# Mutations in a minibinder against the transcriptional repressor SdpR

The binder covers a largely helical surface of SdpR, a transcriptional repressor from Nitrososphaeraceae. This surface joins the target's N-terminus to a stretch near its C-terminus and combines aromatic and aliphatic side chains with several charged ones. The binder has 78 residues and meets it mainly through two helices.

Target sequence, possibly one domain of the protein: MTGSLWKALAEDNRRRILLLLREHEMYPTEIAKHFDTTLAAVSTNLRILKDADLIKETREGQKKRYSINPKTTMEIKDFFDKMWGQSLEDLKVFVEEKSNKEKEKK

Starting binder: SSEILRRLIRPIVRRFVRAFESSGFSDPEEREDFFEVMSAFLMKGLRAVAPELGYTEQEVDDAVIEVIDEMRAIYSAR

Here is the predicted structure of the unmutated complex.
Amino acid sequence: MTGSLWKALAEDNRRRILLLLREHEMYPTEIAKHFDTTLAAVSTNLRILKDADLIKETREGQKKRYSINPKTTMEIKDFFDKMWGQSLEDLKVFVEEKSNKEKEKK
Amino acid sequence: SSEILRRLIRPIVRRFVRAFESSGFSDPEEREDFFEVMSAFLMKGLRAVAPELGYTEQEVDDAVIEVIDEMRAIYSAR
Repeated sequence: MTGSLWKALAEDNRRRILLLLREHEMYPTEIAKHFDTTLAAVSTNLRILKDADLIKETREGQKKRYSINPKTTMEIKDFFDKMWGQSLEDLKVFVEEKSNKEKEKK
Repeated sequence: SSEILRRLIRPIVRRFVRAFESSGFSDPEEREDFFEVMSAFLMKGLRAVAPELGYTEQEVDDAVIEVIDEMRAIYSAR
């Protein structure tokens, strides 16, 4: 993974845009409705995400539609899932042990 | 923030940081960007289990921030 990838993901609104685009393709005006910000700020964030190869742009005449890039986003998902998967097992054991101790106090 | 929760979180943060270091990146700006992404990922994941752990979302967020700040201090000493 490259440094431009981490920079693109480091801002909260850009991560929220990615979550929206996982549901379906959107125009910038549709994306902007989910944020208390200007269309210009949304367009800047979309450019940063596109330059990091996290999203794809499709021309429809004078309009542009955006969608998730499945290859790049799957690589990121795989990175975090591998590390999180072991951590979830540790949390599961911790939760079970805490629950058992509470039942024993009854 | 909760000491018990921070003790749970520290090994998780160390695993993520070791994976990032293994990728060969050492640029301080990139490391800070990674810390921001890691923070967001951990908060989302831990908030999903917070009720079962007996913690609020605020307690989760505070503990994640404090552990990541500990890691930042370690890198500043290098």

All structures and binding effects here are computed, and however plausible, none has been measured. Each variant is built on and compared with the reference, the best design up to that point. All mutations are in the binder.

## 1. E30V and E52V

Both mutations replace glutamates in helix 2. Glu30 packs against the target's Gly3 and Trp6 and hydrogen-bonds to the Gly3 backbone, while Glu52 has no lasting target contact.

The variant is predicted to bind more weakly and is set aside. Val30 touches only Gly3, and Val52 stays out of the interface. The binder's Phe25 also reaches Gly3, but this may not make up for the reduced coverage of Trp6.

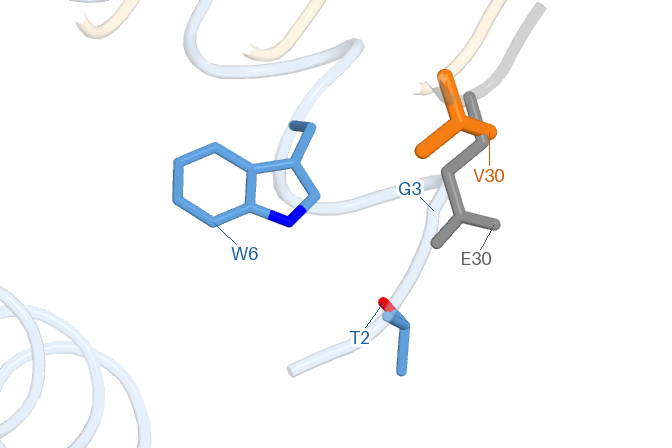
E30V beside the target's Thr2, Gly3 and Trp6, with the old side chain in gray, the new one in orange and target residues in blue. Throughout, dashed lines are the polar contacts of just the one model drawn; only those that persist from model to model count as bonds in the text.

## 2. F34K and E52M

Phe34, in helix 2, lies against the target's Trp6 and Phe79. Glu52, away from the interface, becomes methionine.

Together these mutations are predicted to weaken binding greatly. Lys34 keeps Trp6 but loses Phe79, and Met52 finds no partner. Elsewhere in the binder, Ala19 leaves Phe79, Glu30 loses its hydrogen bond, and Val49 replaces Leu8 against the target's Leu91. A charged, flexible chain is probably a poor substitute for a ring between aromatic residues.

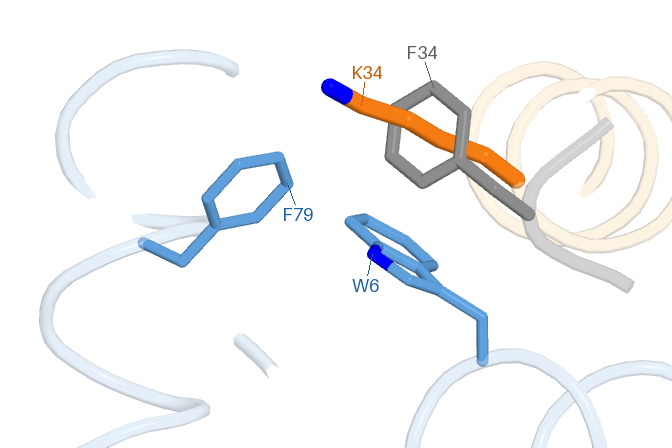
F34K with the target's Trp6 and Phe79.

## 3. R15V and F41V

The binder's Arg15, in helix 1, packs against the target's Gln86, hydrogen-bonds to Ser87 and forms a salt bridge with Asp90. Phe41, in helix 2, contacts the target's Phe80 and Trp84.

Predicted binding is much weaker. Val15 only grazes Met83 and Ser87, and Val41 retains just Phe80. The binder's Phe16 picks up Trp84, but Glu30 loses its hydrogen bond and Leu53 separates from the target's Phe94 and Lys98. Valine offers neither arginine's polar chemistry nor phenylalanine's broad face, so both mutations may contribute.

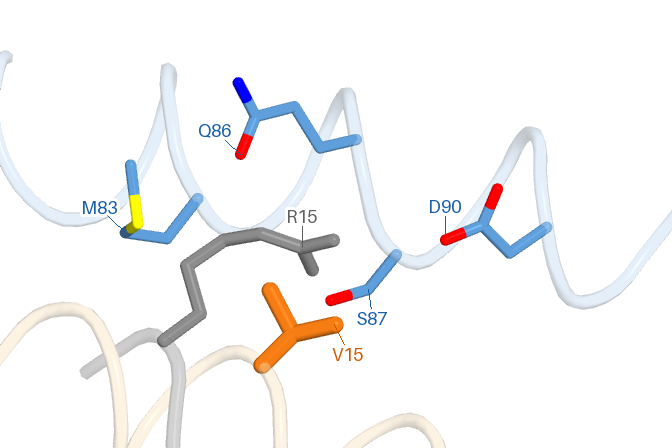
R15V with the target's Met83, Gln86, Ser87 and Asp90.

## 4. D33L and A40P

In helix 2, Asp33 sits against the target's Trp6, Lys7 and Ala10, and Ala40 against the target's Arg15.

This pair is predicted to weaken binding sharply. Leu33 and the binder's Glu36 both lose Ala10, and Pro40 scarcely reaches the arginine. Proline lacks the amide hydrogen needed within a helix and may distort helix 2. Removing a negative charge near the target's Lys7 could add to the cost.

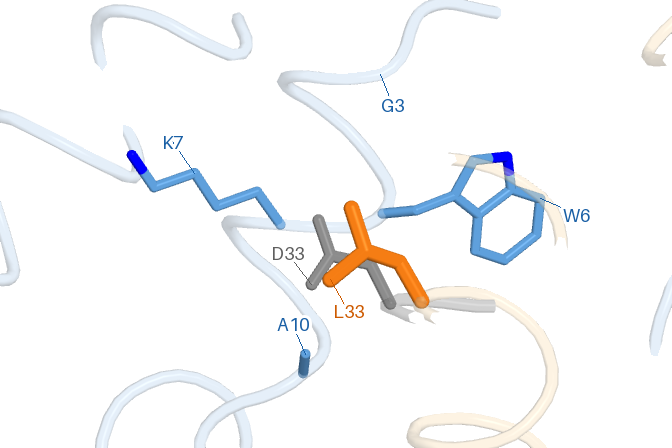
D33L with the target's Gly3, Trp6, Lys7 and Ala10.

## 5. A40S and F41K

These mutations alter neighbors in helix 2: Ala40, which touches the target's Arg15, and Phe41, which rests on Phe80 and Trp84.

The variant is predicted to bind far more weakly. It yields no reliable placement on the target, so new contacts cannot be assigned. Putting a charge against an aromatic patch is a plausible cause, although the serine's effect is not separated from it.

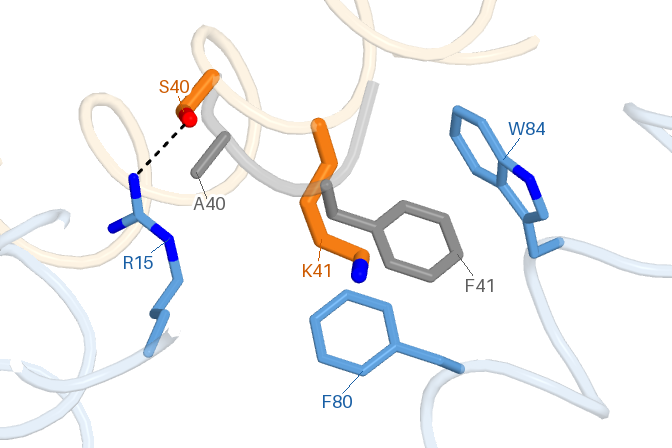
F41K and A40S with the target's Arg15, Phe80 and Trp84.

## 6. F20M and E30D

Phe20, in helix 1, only brushes the target's Trp6. Glu30 contacts Trp6 and Gly3, and aspartate shortens it by one methylene group.

The combination is predicted to weaken binding. Met20 packs on Trp6, but Asp30 loses both that ring and the hydrogen bond to Gly3, and the binder's Ala19 leaves Met83. Keeping the negative charge at position 30 appears insufficient, perhaps because contact with Trp6 matters more.

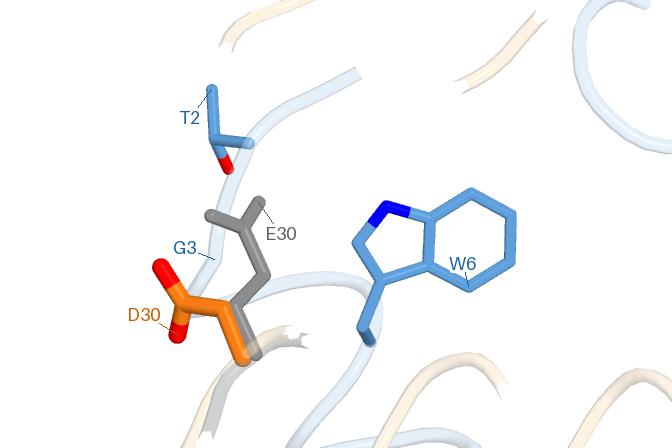
E30D with the target's Thr2, Gly3 and Trp6.

## 7. E30A and E52A

Alanine replaces both Glu30, with its contacts to the target's Gly3 and Trp6, and the non-contacting Glu52.

Much weaker binding is predicted. Ala30 makes only marginal contact with Trp6, and Ala52 makes none with the target. A methyl group is probably too small to cover this site, though removing two charges could also have indirect effects.

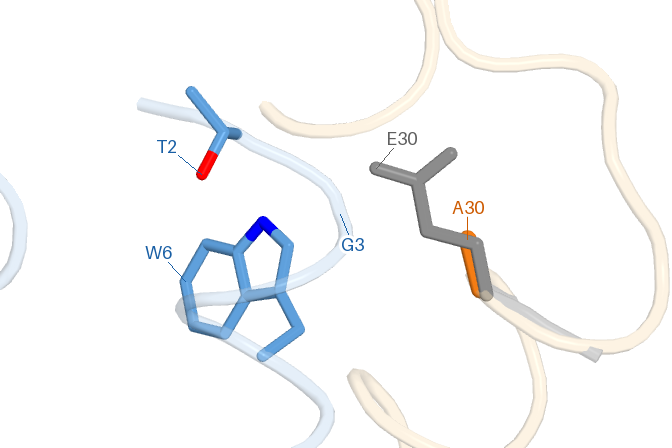
E30A with the target's Thr2, Gly3 and Trp6.

## 8. F25L and D33E

Phe25, in the loop between helices 1 and 2, packs against the target's Met1 and Thr2. Asp33 contacts Trp6, Lys7 and Ala10.

The variant is predicted to bind more weakly. Leu25 only skims the target's Met1, Gly3 and Trp6, while Glu33 keeps the aspartate's partners and adds a hydrogen bond to the Lys7 backbone. With one position losing contact and the other gaining it, the cause is unclear. The starting design remains the reference.

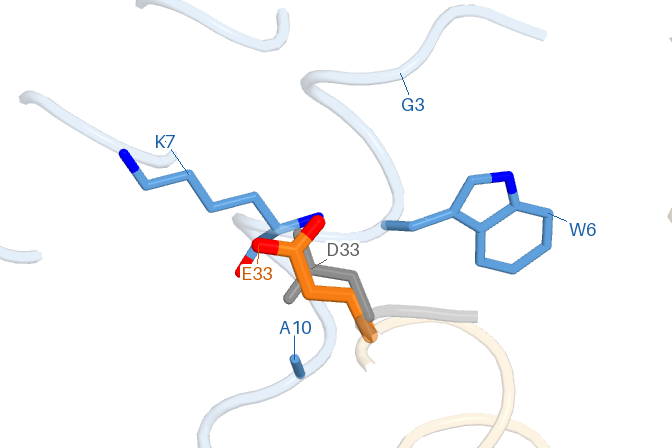
D33E with the target's Gly3, Trp6, Lys7 and Ala10.

## 9. F16Y and D33F

Phe16, in helix 1, lies against the target's Phe80 and Met83. Asp33, beside Trp6, Lys7 and Ala10, is exchanged for an aromatic residue.

These mutations are predicted to weaken binding severely, and the binder has no dependable modelled position. The tyrosine hydroxyl may be hard to accommodate in a nonpolar site, or Phe33 may crowd the target's N-terminal helix.

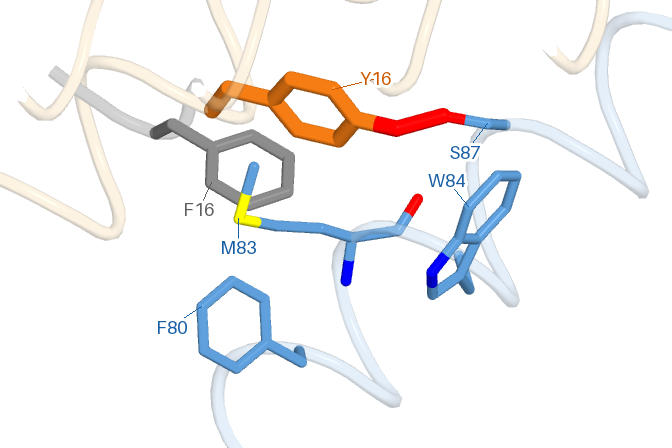
F16Y with the target's Phe80, Met83, Trp84 and Ser87.

## 10. I4P and E30T

Ile4, near the start of helix 1, contacts the target's Phe94. Glu30 supplies the Gly3 hydrogen bond and packs against Gly3 and Trp6.

The variant is predicted to bind more tightly and becomes the reference. Pro4 keeps Phe94, Thr30 keeps Trp6, and the binder's Phe25 gains Gly3. The hydrogen bond is gone, so it appears dispensable. Threonine holds the Trp6 packing that valine, aspartate and alanine do not, and proline is often tolerated in a helix's first turn. Either mutation could supply the gain.

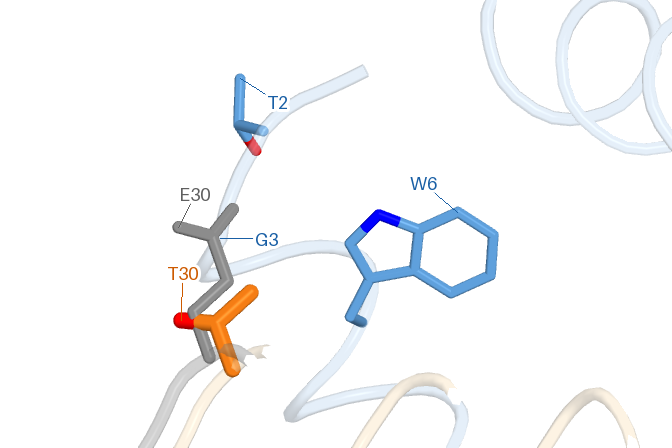
E30T with the target's Thr2, Gly3 and Trp6.

## 11. S23L and F25E

Ser23, late in helix 1, has no persistent target contact. Phe25 now covers the target's Met1, Thr2, Gly3 and Trp6.

The pair is predicted to strengthen binding, and both mutations enter the reference. Leu23 packs against the target's Phe79, and the binder's Phe16 gains Trp84, while Glu25 only brushes Thr2 and Gly3. Added nonpolar packing on the aromatic patch may outweigh the contacts surrendered by the loop.

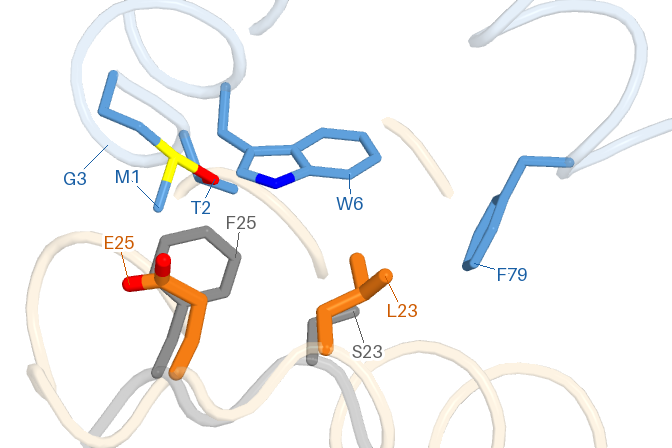
F25E and S23L with the target's Met1, Thr2, Gly3, Trp6 and Phe79.

## 12. M43I and G45K

Both positions lie in helix 2. Met43 does not engage the target, and Gly45 hardly touches its Trp84.

Tighter binding is predicted, making this variant the reference. Lys45 packs against Trp84, while Ile43 remains out of contact. Lysine's long chain can lie along an indole ring, and replacing glycine generally stabilizes a helix. Both effects are plausible, but a contribution from Ile43 cannot be excluded.

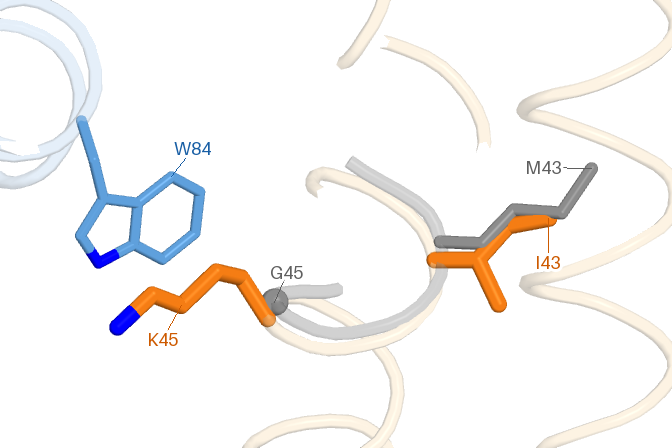
G45K and M43I with the target's Trp84.

## 13. D33W and L53Y

Asp33 contacts the target's Trp6, Lys7 and Ala10. Leu53, late in helix 2, packs against Phe94 and hydrogen-bonds through its backbone to the target's Lys98.

The variant is predicted to bind much more weakly. Trp33 trades Lys7 for the target's Leu9 and Arg15, and Tyr53 adds Val95. The binder shifts: its Leu23, Glu29 and Thr30 make new contacts, while Pro4 leaves Phe94, Glu36 leaves Ala10 and Val37 leaves Leu9. The larger rings probably reach new partners at the expense of the overall fit.

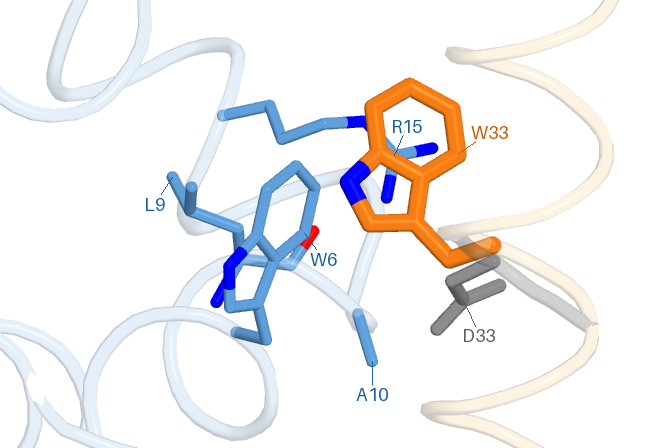
D33W with the target's Trp6, Leu9, Ala10 and Arg15, with the old binder superimposed on the new pose.

## 14. E25K and F34Y

Glu25 makes only glancing contact with the target's Met1, Thr2 and Gly3. Phe34 packs against Trp6, Phe79 and Phe80.

Predicted binding is essentially unchanged, and the reference stands. Tyr34 keeps the same aromatic partners, Lys25 has no stable contact, and the binder's Thr30 slips off Trp6. Given the earlier result with lysine at position 34, the ring seems to be what that site needs. Charge at position 25 appears to matter little.

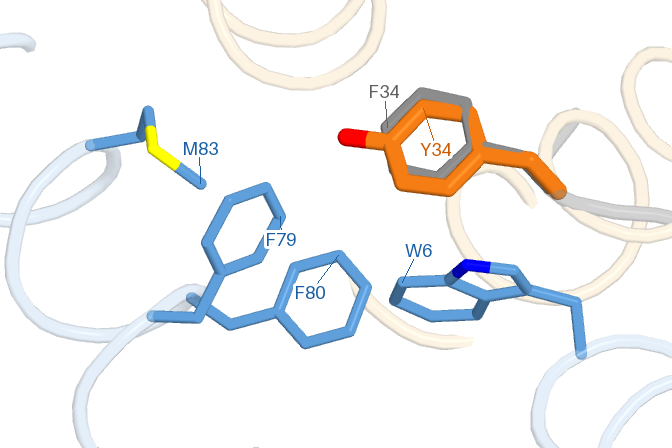
F34Y with the target's Trp6, Phe79, Phe80 and Met83.

## 15. M38V and K45V

In helix 2, Met38 lightly touches the target's Phe80, and Lys45 lies against Trp84.

The two valines are predicted to weaken binding. Each retains its predecessor's contact, but the binder's Phe16 loses Trp84 and Leu23 loses Phe79. Valine is short and less favorable in helices, so it may disturb how helix 2 supports helix 1.

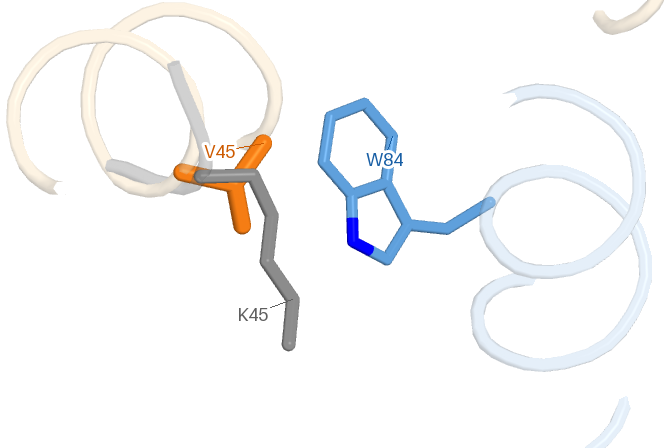
K45V with the target's Trp84.

## 16. D33Y and F41I

Asp33 sits by the target's Trp6, Lys7 and Ala10, while Phe41 spans Phe80 and Trp84.

The variant is predicted to bind more weakly. Like tryptophan, Tyr33 leaves Lys7 and reaches the target's Leu9 and Arg15. Ile41, like valine, holds Phe80 but misses Trp84, and the binder's Arg15 loses contact with Met83. Both excess bulk at position 33 and the missing ring at 41 may be responsible.

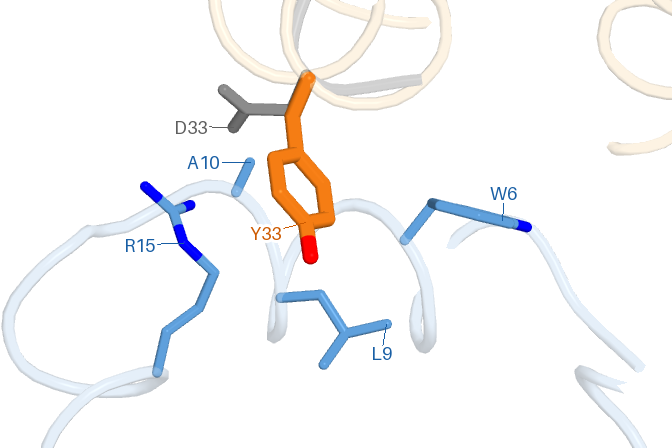
D33Y with the target's Trp6, Leu9, Ala10 and Arg15, with the old binder overlaid on the new pose.

## 17. F20Q and L53M

Phe20 now packs against the target's Trp6. Leu53 contacts Phe94 and makes its backbone hydrogen bond to Lys98.

These mutations are predicted to weaken binding. Gln20 still touches Trp6, and Met53 keeps the leucine's contacts. Met53 and the binder's Val49 both gain Leu91, while Thr30 loses Trp6. The contacts alone do not explain the result, although a polar amide may suit the tryptophan less well than a phenyl ring.

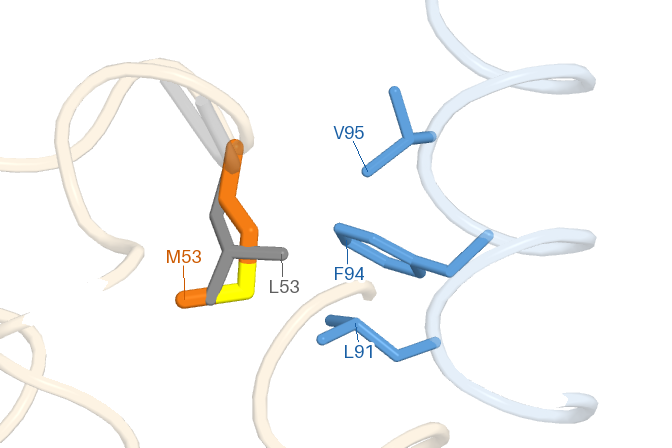
L53M with the target's Leu91, Phe94 and Val95.

## The final design

The best design is variant 12, which carries I4P, S23L, F25E, E30T, M43I and G45K. It is predicted to bind much more tightly than the starting design, and its interface is modelled with confidence.

Final sequence: SSEPLRRLIRPIVRRFVRAFESLGESDPETREDFFEVMSAFLIKKLRAVAPELGYTEQEVDDAVIEVIDEMRAIYSAR

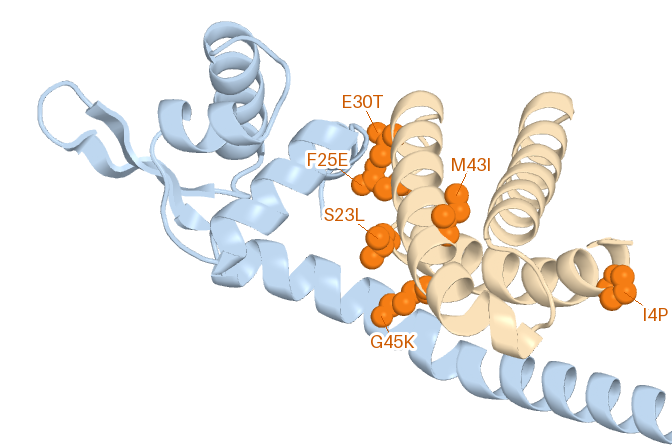
The final complex, with the target in pale blue, the binder in pale orange and side chains that differ from the start as orange spheres.

## What the target favors

The predictions favor broad, mostly nonpolar coverage of the target's Trp6, Phe79, Phe80, Met83 and Trp84. The binder supplies phenylalanines at 16, 20, 34 and 41, supported by Ala19, Leu23, Val37, Leu42, Leu46 and the long chain of Lys45. Tyrosine appears acceptable at 34. Threonine suits position 30 beside the target's Gly3 and Trp6, while loop position 25 tolerates either charge.

Farther along, the binder's Pro4, Leu8, Leu53 and Tyr55 surround the target's Phe94. The main polar links are the binder's Arg15 to Ser87 and Asp90, and the Leu53 backbone to Lys98. Near the target's Lys7, compact, acidic Asp33 is favored, as every variant replacing it is predicted to bind more weakly.

The predictions argue against lysine at 34 or 41, smaller aliphatic residues at 41, valine at 15, bulky rings at 33 and proline in the middle of helix 2. Because the mutations come in pairs, these preferences are inferences about individual positions.